Antibody Fv design against a putative phage head-tail adaptor

Target sequence: MDTSRAPSFSVMGIIKKDNGIGGHIEKEEELFKIQGYLDLLTGDETNTNNAFIQESSHILISDYREDISNKNWIIDSKNNRYNIVLVDDPVSMHNHLEIYLKFIGEHNV

Starting design: VH: QVQLQQSGPEDVKPGASVKISCKASGYSYSVLPHTWNWVKQSPGKGLEWLAHILLRHLKEYNPSLKSRATLTVDKSSSTVYLELRSLTSEDSSVYYCARASLFGGKPYEIYWGQGTTVTVSS VL: DIVMTQTPSSLPVSLGDQASISCRSSQSLLYSDGNNYLEWYLQKPGQSPKLLIYKASNRASGVPDRFSGSGSGTDFTLKISRVEAEDLGIYYCFQTLSLPPTFGAGTKLELK

A model of the two together, with the target as the first chain:
């Protein structure tokens, strides 16, 4: 009873690139895409002792993967930006991720 | 192993409402990604998918319900509820809940409740 | 809605026979990821449905290898290589590509 399809999201980060003269510049880029379900956190779900979860507006449930941290951010298909507050691997099972997000607004570049 | 226990049989009048429960044992709601589903079986008409709730509160309903249904979840008790309003004799059926693996989870698994018989009669 | 047509509606067999059940959808069930979103269920008398096959050809956990699913697009088949008494009941195909997901009308596998 597999009645849904997970939307795609851009995982953004900062990459250092050579400037051609012995230095580096920092550039914001899409690192990869992930599939997941974005959901709104309610007052009951944010009412916890975990300060990171208390500051979150949304949760993204995705397949397990490495290389996602609070140094990254998420862009959805409507060009909305979410900052990553916490990446949780429940019980360290490597089954899926619970990515706690704070909605920032429409991404302008 | 997950086991699903549904509420008992309901005998109701036309126009009434019913609220059916489905309780999971052995798992917390947030440990593995899954969906809750409700399926109706009428005598001689087979199976009809009614609704699902994904994860926490992402809900979809079969348009055949004509907005007469509401899904709710009690996370603390691992219980899902289906409320049906404005019942008619056509709603007399066995109602099953099913808990299924969500995309990206473990190998695909599905668990079913025992069914809840609803009888709508004058 | 996607209409699922099962044939036959009733399939009389002797134990040990091979059985074949057909399911046809009104639209292709093949998704852009290369999977066909079709499931097969068995419902024995007085029991809840049980998943046999998902994504057209994958056996669910604990399902004997005498069950096999095949097909793509709009035409799908469930085969049972040697029917046992525990296989008797009603078989349903179910599409999960589009909302609302829809079942076929069922095929009753019964003794001659």
């Amino acid at each position: 009873m597999d009645t849904s399809r997970a939307p795609s999201f851009s995982v953004m980060g900062i990459i250092k690139k050579d400037n051609g003269i012995g230095g580096h510049i920092e550039k914001e880029e899409e690192l990869f895409k992930i599939q997941g379900y974005l959901d709104l956190l309610t007052g009951d779900e944010t009412n916890t002792n975990n300060a990171f979860i208390q500051e979150s507006s949304h949760i993204l449930i995705s397949d397990y993967r490495e290389d996602i941290s609070n140094k990254n951010w998420i862009i959805d298909s409507k060009n909305n930006r979410y900052n990553i507050v916490l990446v949780d691997d429940p019980v360290s099972m490597h089954n899926h991720l619970e990515i706690y997000l704070k909605f920032i607004g429409e991404h302008n570049v | 192993q997950v086991q699903l226990q549904q509420s008992g049989p309901e005998d109701v009048k036309p126009g009434a409402s019913v609220k059916i429960s489905c309780k999971a044992s052995g798992y917390s709601y947030s440990v593995l990604p899954h969906t809750w589903n409700w399926v109706k079986q009428s005598p001689g008409k087979g199976l009809e998918w009614l609704a699902h709730i994904l994860l926490r509160h992402l809900k979809e309903y079969n348009p055949s319900l004509k907005s007469r249904a509401t899904l709710t979840v009690d996370k603390s008790s691992s219980t899902v509820y289906l409320e049906l309003r404005s019942l008619t004799s056509e709603d007399s059926s066995v109602y099953y809940c099913a808990r299924a693996s969500l995309f990206g989870g473990k190998p695909y698994e599905i668990y079913w409740g025992q069914g809840t018989t609803v009888t709508v009669s004058s | 809605d996607i209409v699922m047509t099962q044939t036959p509606s009733s399939l009389p067999v002797s134990l040990g026979d091979q059985a074949s059940i057909s399911c046809r959808s009104s639209q292709s069930l093949l998704y852009s990821d290369g999977n066909n979103y079709l499931e097969w269920y068995l419902q024995k008398p007085g029991q809840s449905p049980k998943l046999l096959i998902y994504k057209a050809s994958n056996r669910a956990s604990g399902v004997p290898d005498r069950f096999s699913g095949s097909g793509s697009g709009t035409d799908f088949t469930l085969k049972i290589s040697r029917v046992e008494a525990e296989d008797l009941g009603i078989y349903y195909c179910f599409q999960t590509l589009s909302l609302p997901p829809t079942f076929g009308a069922g095929t009753k596998l019964e003794l001659k």

Every structure and outcome here is a computational prediction rather than a measurement. Numbering is sequential along each chain; HC and LC mark the antibody's heavy and light chains, and unmarked residues are the target's.

Trial 1 tests HC p.Ile110Trp in CDR-H3, where the isoleucine rests against the target's Met1. The variant underperforms the starting design in silico by a wide margin. No reliable binding pose emerges, possibly because an indole ring is too large for the space around Met1. The starting design remains the reference.

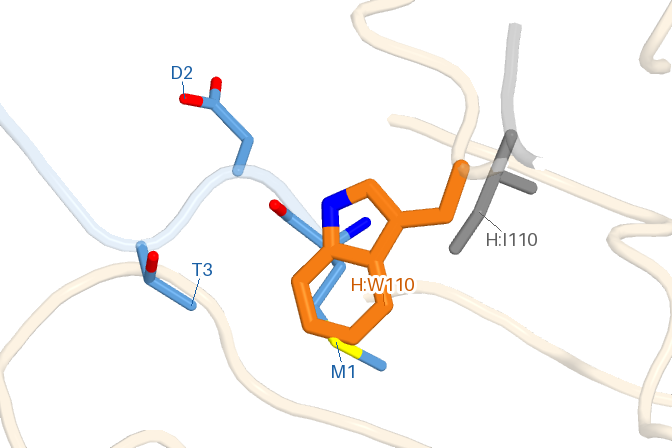
HC p.Ile110Trp laid onto the reference pose near Met1, Asp2 and Thr3, with the old side chain gray, the new one orange and target residues blue. Throughout, dashed lines are the polar contacts of just the one model drawn; the text goes by what most predictions agree on, which may be fewer bonds.

Trial 2 makes LC p.Lys55Glu in CDR-L2, at a lysine that only grazes Asp2. The modelled interaction gets much weaker, and the mutation is dropped. The variant cannot be placed on the target with confidence. Reversing the charge beside an aspartate plausibly turns attraction into repulsion.

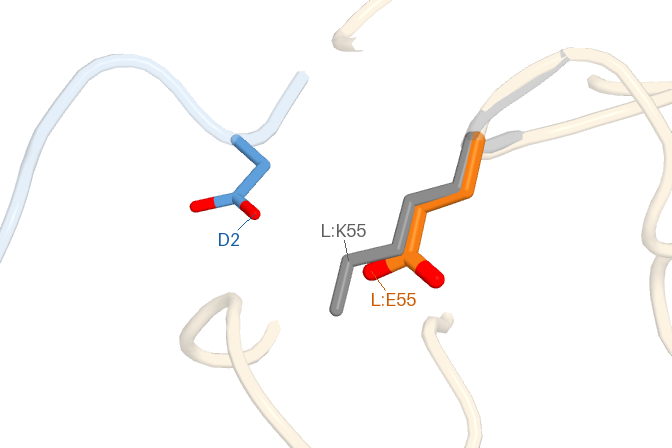
LC p.Lys55Glu laid onto the reference pose beside Asp2.

In trial 3, HC p.Thr35Leu replaces a CDR-H1 threonine in marginal contact with Met1. The modelled interface improves, and this design becomes the reference. The leucine lies against Asp2 and Thr3, HC Asn37 gains hydrogen bonds to Thr3 and the Met1 backbone, and HC His52 reaches Ser4, although HC Leu55 leaves Tyr37. The longer nonpolar side chain probably helps seat the target's N-terminal segment.

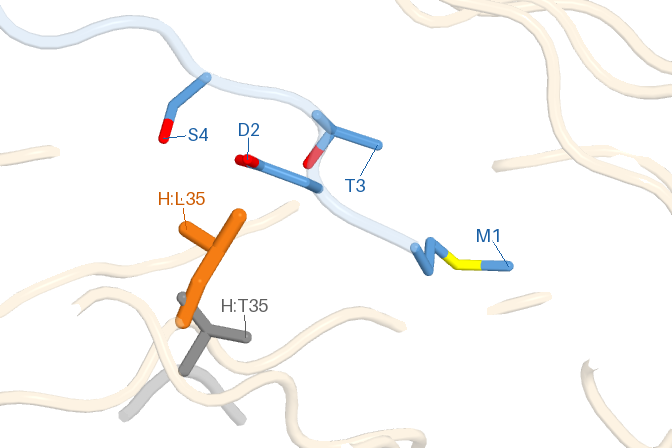
HC p.Thr35Leu with target residues Met1 to Ser4.

Trial 4 introduces HC p.Ala100Phe in CDR-H3, where the alanine just reaches Met1. In silico, the variant performs about as well as the reference, which is kept. The ring adds little contact with Met1, and the pose shifts. HC Tyr29 gains Met93 and Asn95, while HC Leu35 trades Asp2 and Thr3 for Met1 and HC Asn37 loses its bond to the Met1 backbone. These changes may cancel out.

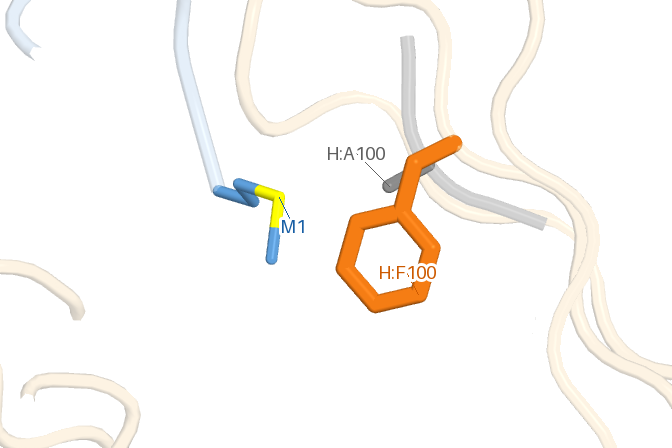
HC p.Ala100Phe beside Met1.

Trial 5 is HC p.Phe103His, at a CDR-H3 ring that spreads across Tyr37, Ile61, Ser62, Asp63 and His96. This variant is expected to be a weaker binder and is set aside. The histidine keeps only a faint contact with Asp63, and the backbone hydrogen bond between HC Gly104 and Asn95 disappears. A smaller, more polar ring seems a poor match for this partly hydrophobic patch.

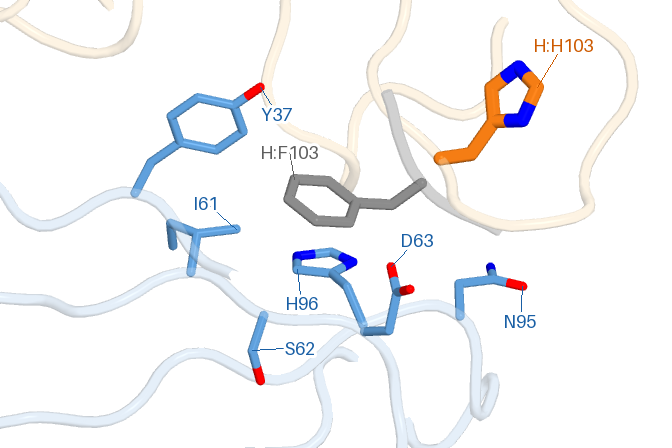
HC p.Phe103His with Tyr37, Ile61, Asp63 and His96.

Trial 6 makes LC p.Leu97Val in CDR-L3, where the leucine's backbone forms a hydrogen bond to Arg5. The variant outperforms the reference in silico and replaces it. Valine hardly meets Arg5. HC Leu55 returns to Tyr37 and LC Glu39 closes on Met1, while other contacts lapse, including HC Leu35 with Thr3 and HC Gly104 with Asn95. The contacts do not clearly explain the gain.

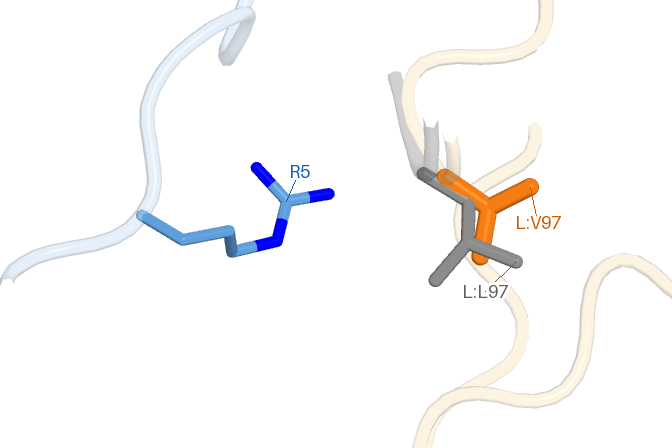
LC p.Leu97Val beside Arg5.

In trial 7, HC p.Leu54Tyr alters a CDR-H2 leucine that leans on Tyr37. The modelled interface deteriorates sharply, so the leucine stays. The new tyrosine still meets Tyr37, but HC Arg56 loses its packing against Glu45 while gaining a hydrogen bond to Thr42, and the HC His57 backbone no longer bonds to Asp39. The extra bulk may disturb the rest of the loop.

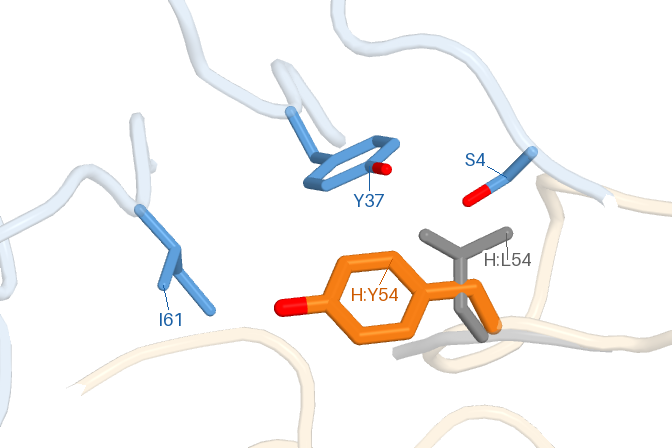
HC p.Leu54Tyr with Ser4, Tyr37 and Ile61.

Trial 8 tests HC p.Phe103Glu, at the ring covering Tyr37, Ile61, Ser62, Asp63 and His96. A much weaker binder is expected, and the reference stands. The pose shifts, leaving the glutamate off that patch and only brushing Asp2, and HC Asn37 loses its bond to the Met1 backbone. As with histidine, losing the hydrophobic ring is the likely cost, perhaps compounded here by repulsion from Asp63.

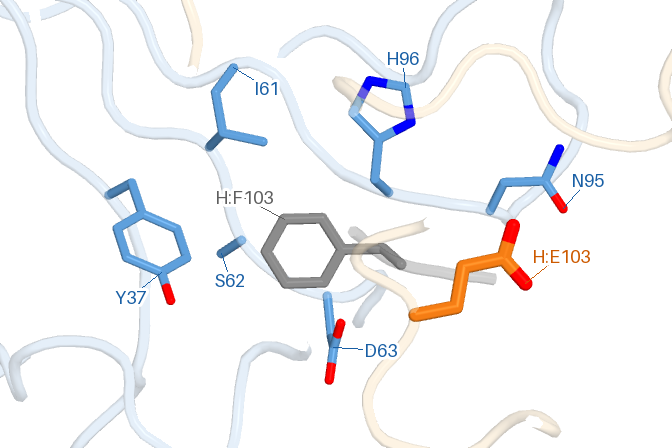
HC p.Phe103Glu with Tyr37, Ile61, Asp63 and His96.

Trial 9 introduces HC p.His57Phe in CDR-H2. The histidine lies against Asp39 and hydrogen-bonds to it through both side chain and backbone. With the mutation, the modelled interaction gets weaker, and histidine is retained. Phenylalanine preserves the packing but none of the hydrogen bonding, and HC Arg56 no longer rests on Glu45. The aspartate appears to need a polar partner.

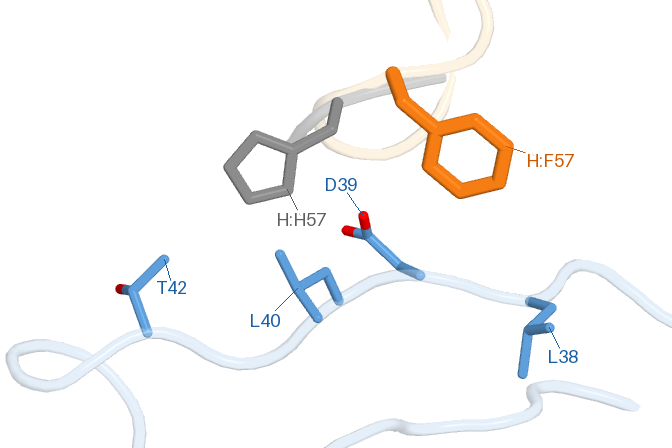
HC p.His57Phe with Leu38, Asp39, Leu40 and Thr42.

Trial 10 makes LC p.Pro101Glu, at a CDR-L3 proline that sits against Thr3. The modelled interface is neither clearly better nor worse, and the reference is kept. The glutamate finds no lasting partner, and the pose shifts. CDR-H1 contacts are reshuffled: HC Tyr29 gains Met93 and Asn95, HC Ser30 bonds to Glu98, and HC Pro33 leaves Ile61, among other losses. The new contacts may offset those given up.

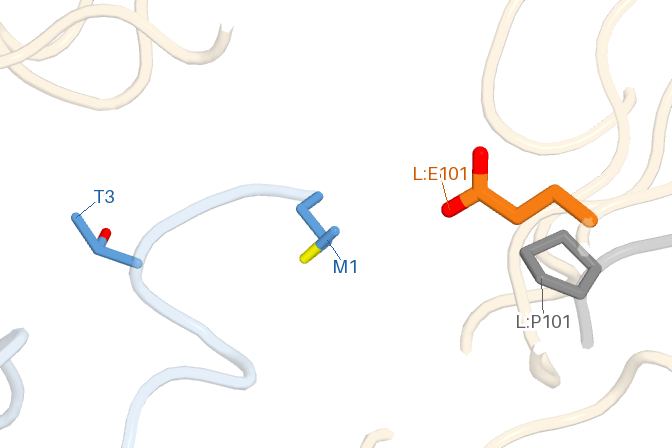
LC p.Pro101Glu with Met1 and Thr3.

In trial 11, HC p.Pro33Val replaces a CDR-H1 proline touching Ile61 and His96. The design is expected to be a stronger binder and becomes the reference. Valine keeps both contacts. HC Tyr29 settles against Asn95 and His96 and HC Leu35 regains Thr3, while HC Val31 leaves Val91, HC Leu32 leaves Asn95 and LC Glu39 loses its packing against Met1. Removing the proline's backbone constraint may let the loop fit better without sacrificing a small nonpolar side chain.

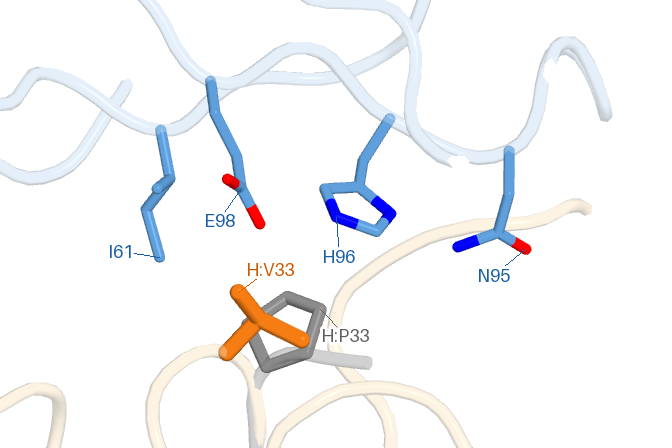
HC p.Pro33Val with Ile61, Asn95, His96 and Glu98.

Trial 12 is HC p.Leu102Glu, at a CDR-H3 leucine in contact with Tyr37. It underperforms the reference in silico and is not carried forward. The glutamate forms a backbone-to-backbone hydrogen bond with Met1 but brings its charge close to Asp2, and HC Leu35 loses Asp2, Thr3 and Ser4. Repulsion and lost packing probably outweigh the new hydrogen bonding.

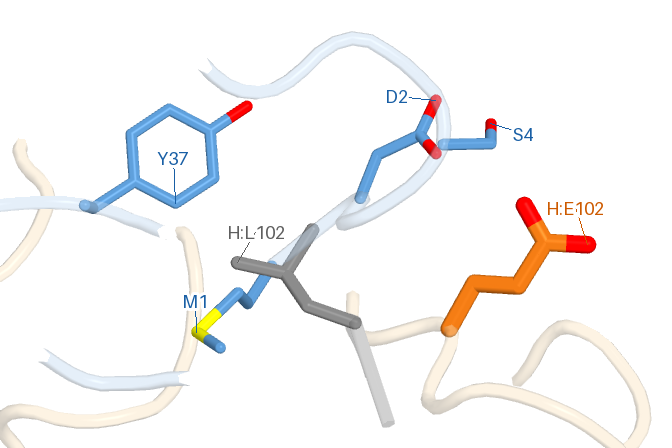
HC p.Leu102Glu with Met1, Asp2, Ser4 and Tyr37.

Trial 13 tests HC p.Leu58Phe in CDR-H2, where the leucine spans Tyr37 and Asp39. The modelled interface deteriorates, and the mutation is dropped. The ring keeps Tyr37 but exchanges Asp39 for Leu38, and HC Arg56 again loses its packing against Glu45. A larger side chain may nudge this loop out of place.

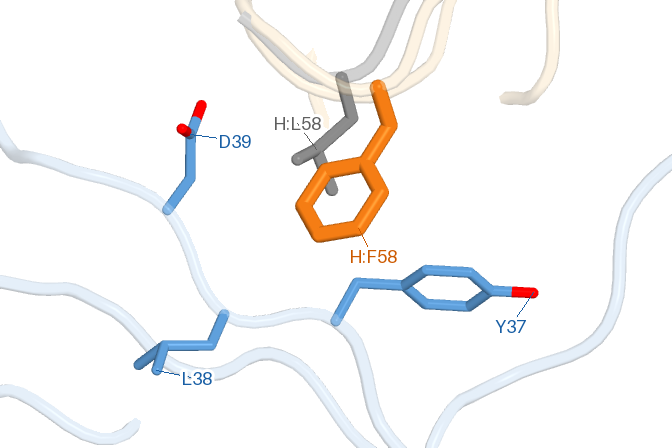
HC p.Leu58Phe with Tyr37, Leu38 and Asp39.

Trial 14 makes LC p.Val97Glu, at the CDR-L3 valine that skims Arg5. The modelled interaction is essentially unchanged in strength, so valine stays. Despite its opposite charge, the glutamate also only grazes Arg5, and LC Thr96 loses a hydrogen bond to that arginine. A nearby complementary charge seems to offer little unless a salt bridge forms.

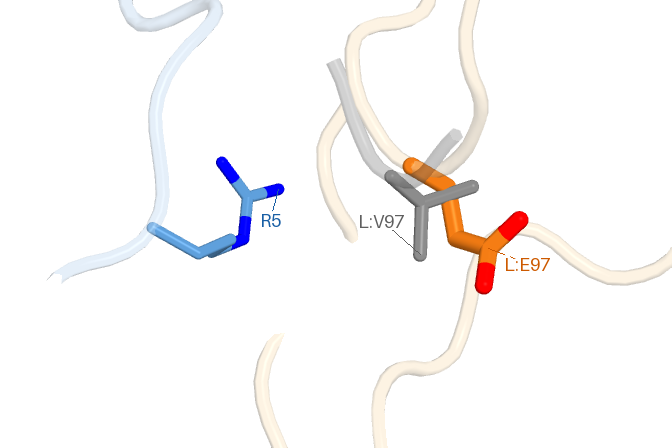
LC p.Val97Glu beside Arg5.

The best design carries HC p.Pro33Val/p.Thr35Leu and LC p.Leu97Val. It far outperforms the starting design in silico, and its interface is predicted with confidence.

Final design: VH: QVQLQQSGPEDVKPGASVKISCKASGYSYSVLVHLWNWVKQSPGKGLEWLAHILLRHLKEYNPSLKSRATLTVDKSSSTVYLELRSLTSEDSSVYYCARASLFGGKPYEIYWGQGTTVTVSS VL: DIVMTQTPSSLPVSLGDQASISCRSSQSLLYSDGNNYLEWYLQKPGQSPKLLIYKASNRASGVPDRFSGSGSGTDFTLKISRVEAEDLGIYYCFQTVSLPPTFGAGTKLELK

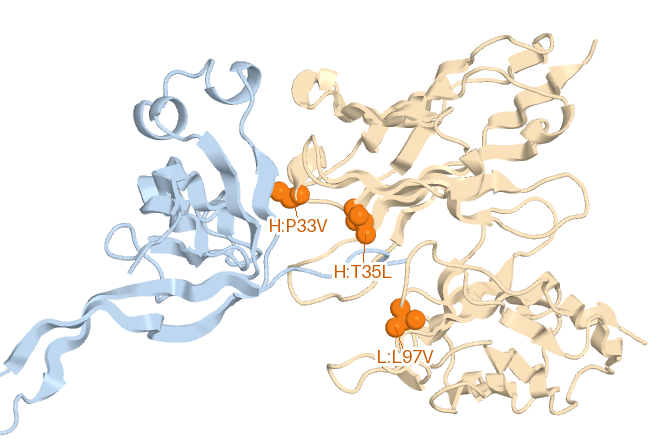
The final complex, with the target pale blue, the binder pale orange and side chains that differ from the start as orange spheres.

The predictions favor a binder that encloses the target's N-terminal segment. Met1 sits among the nonpolar HC Val39, HC Ile110, HC Trp112 and LC Phe94, with its backbone hydrogen-bonded by HC Asn37, LC Glu39 and LC Tyr41. HC Leu35 covers Asp2 to Ser4, HC His52 bonds to Thr3, and LC Thr96 and the CDR-L1 tyrosines hold Arg5.

On the surface around Tyr37, Ile61 and His96, the predictions favor leucines at HC 54, 58 and 102, valine at HC 33 and phenylalanine at HC 103. The acidic edge suits polar partners, with HC His57 bonding to Asp39 and HC Arg56 forming a salt bridge with Glu45. They disfavor glutamate near Asp2 or Asp63, tryptophan at HC 110 and the aromatic replacements tried in CDR-H2.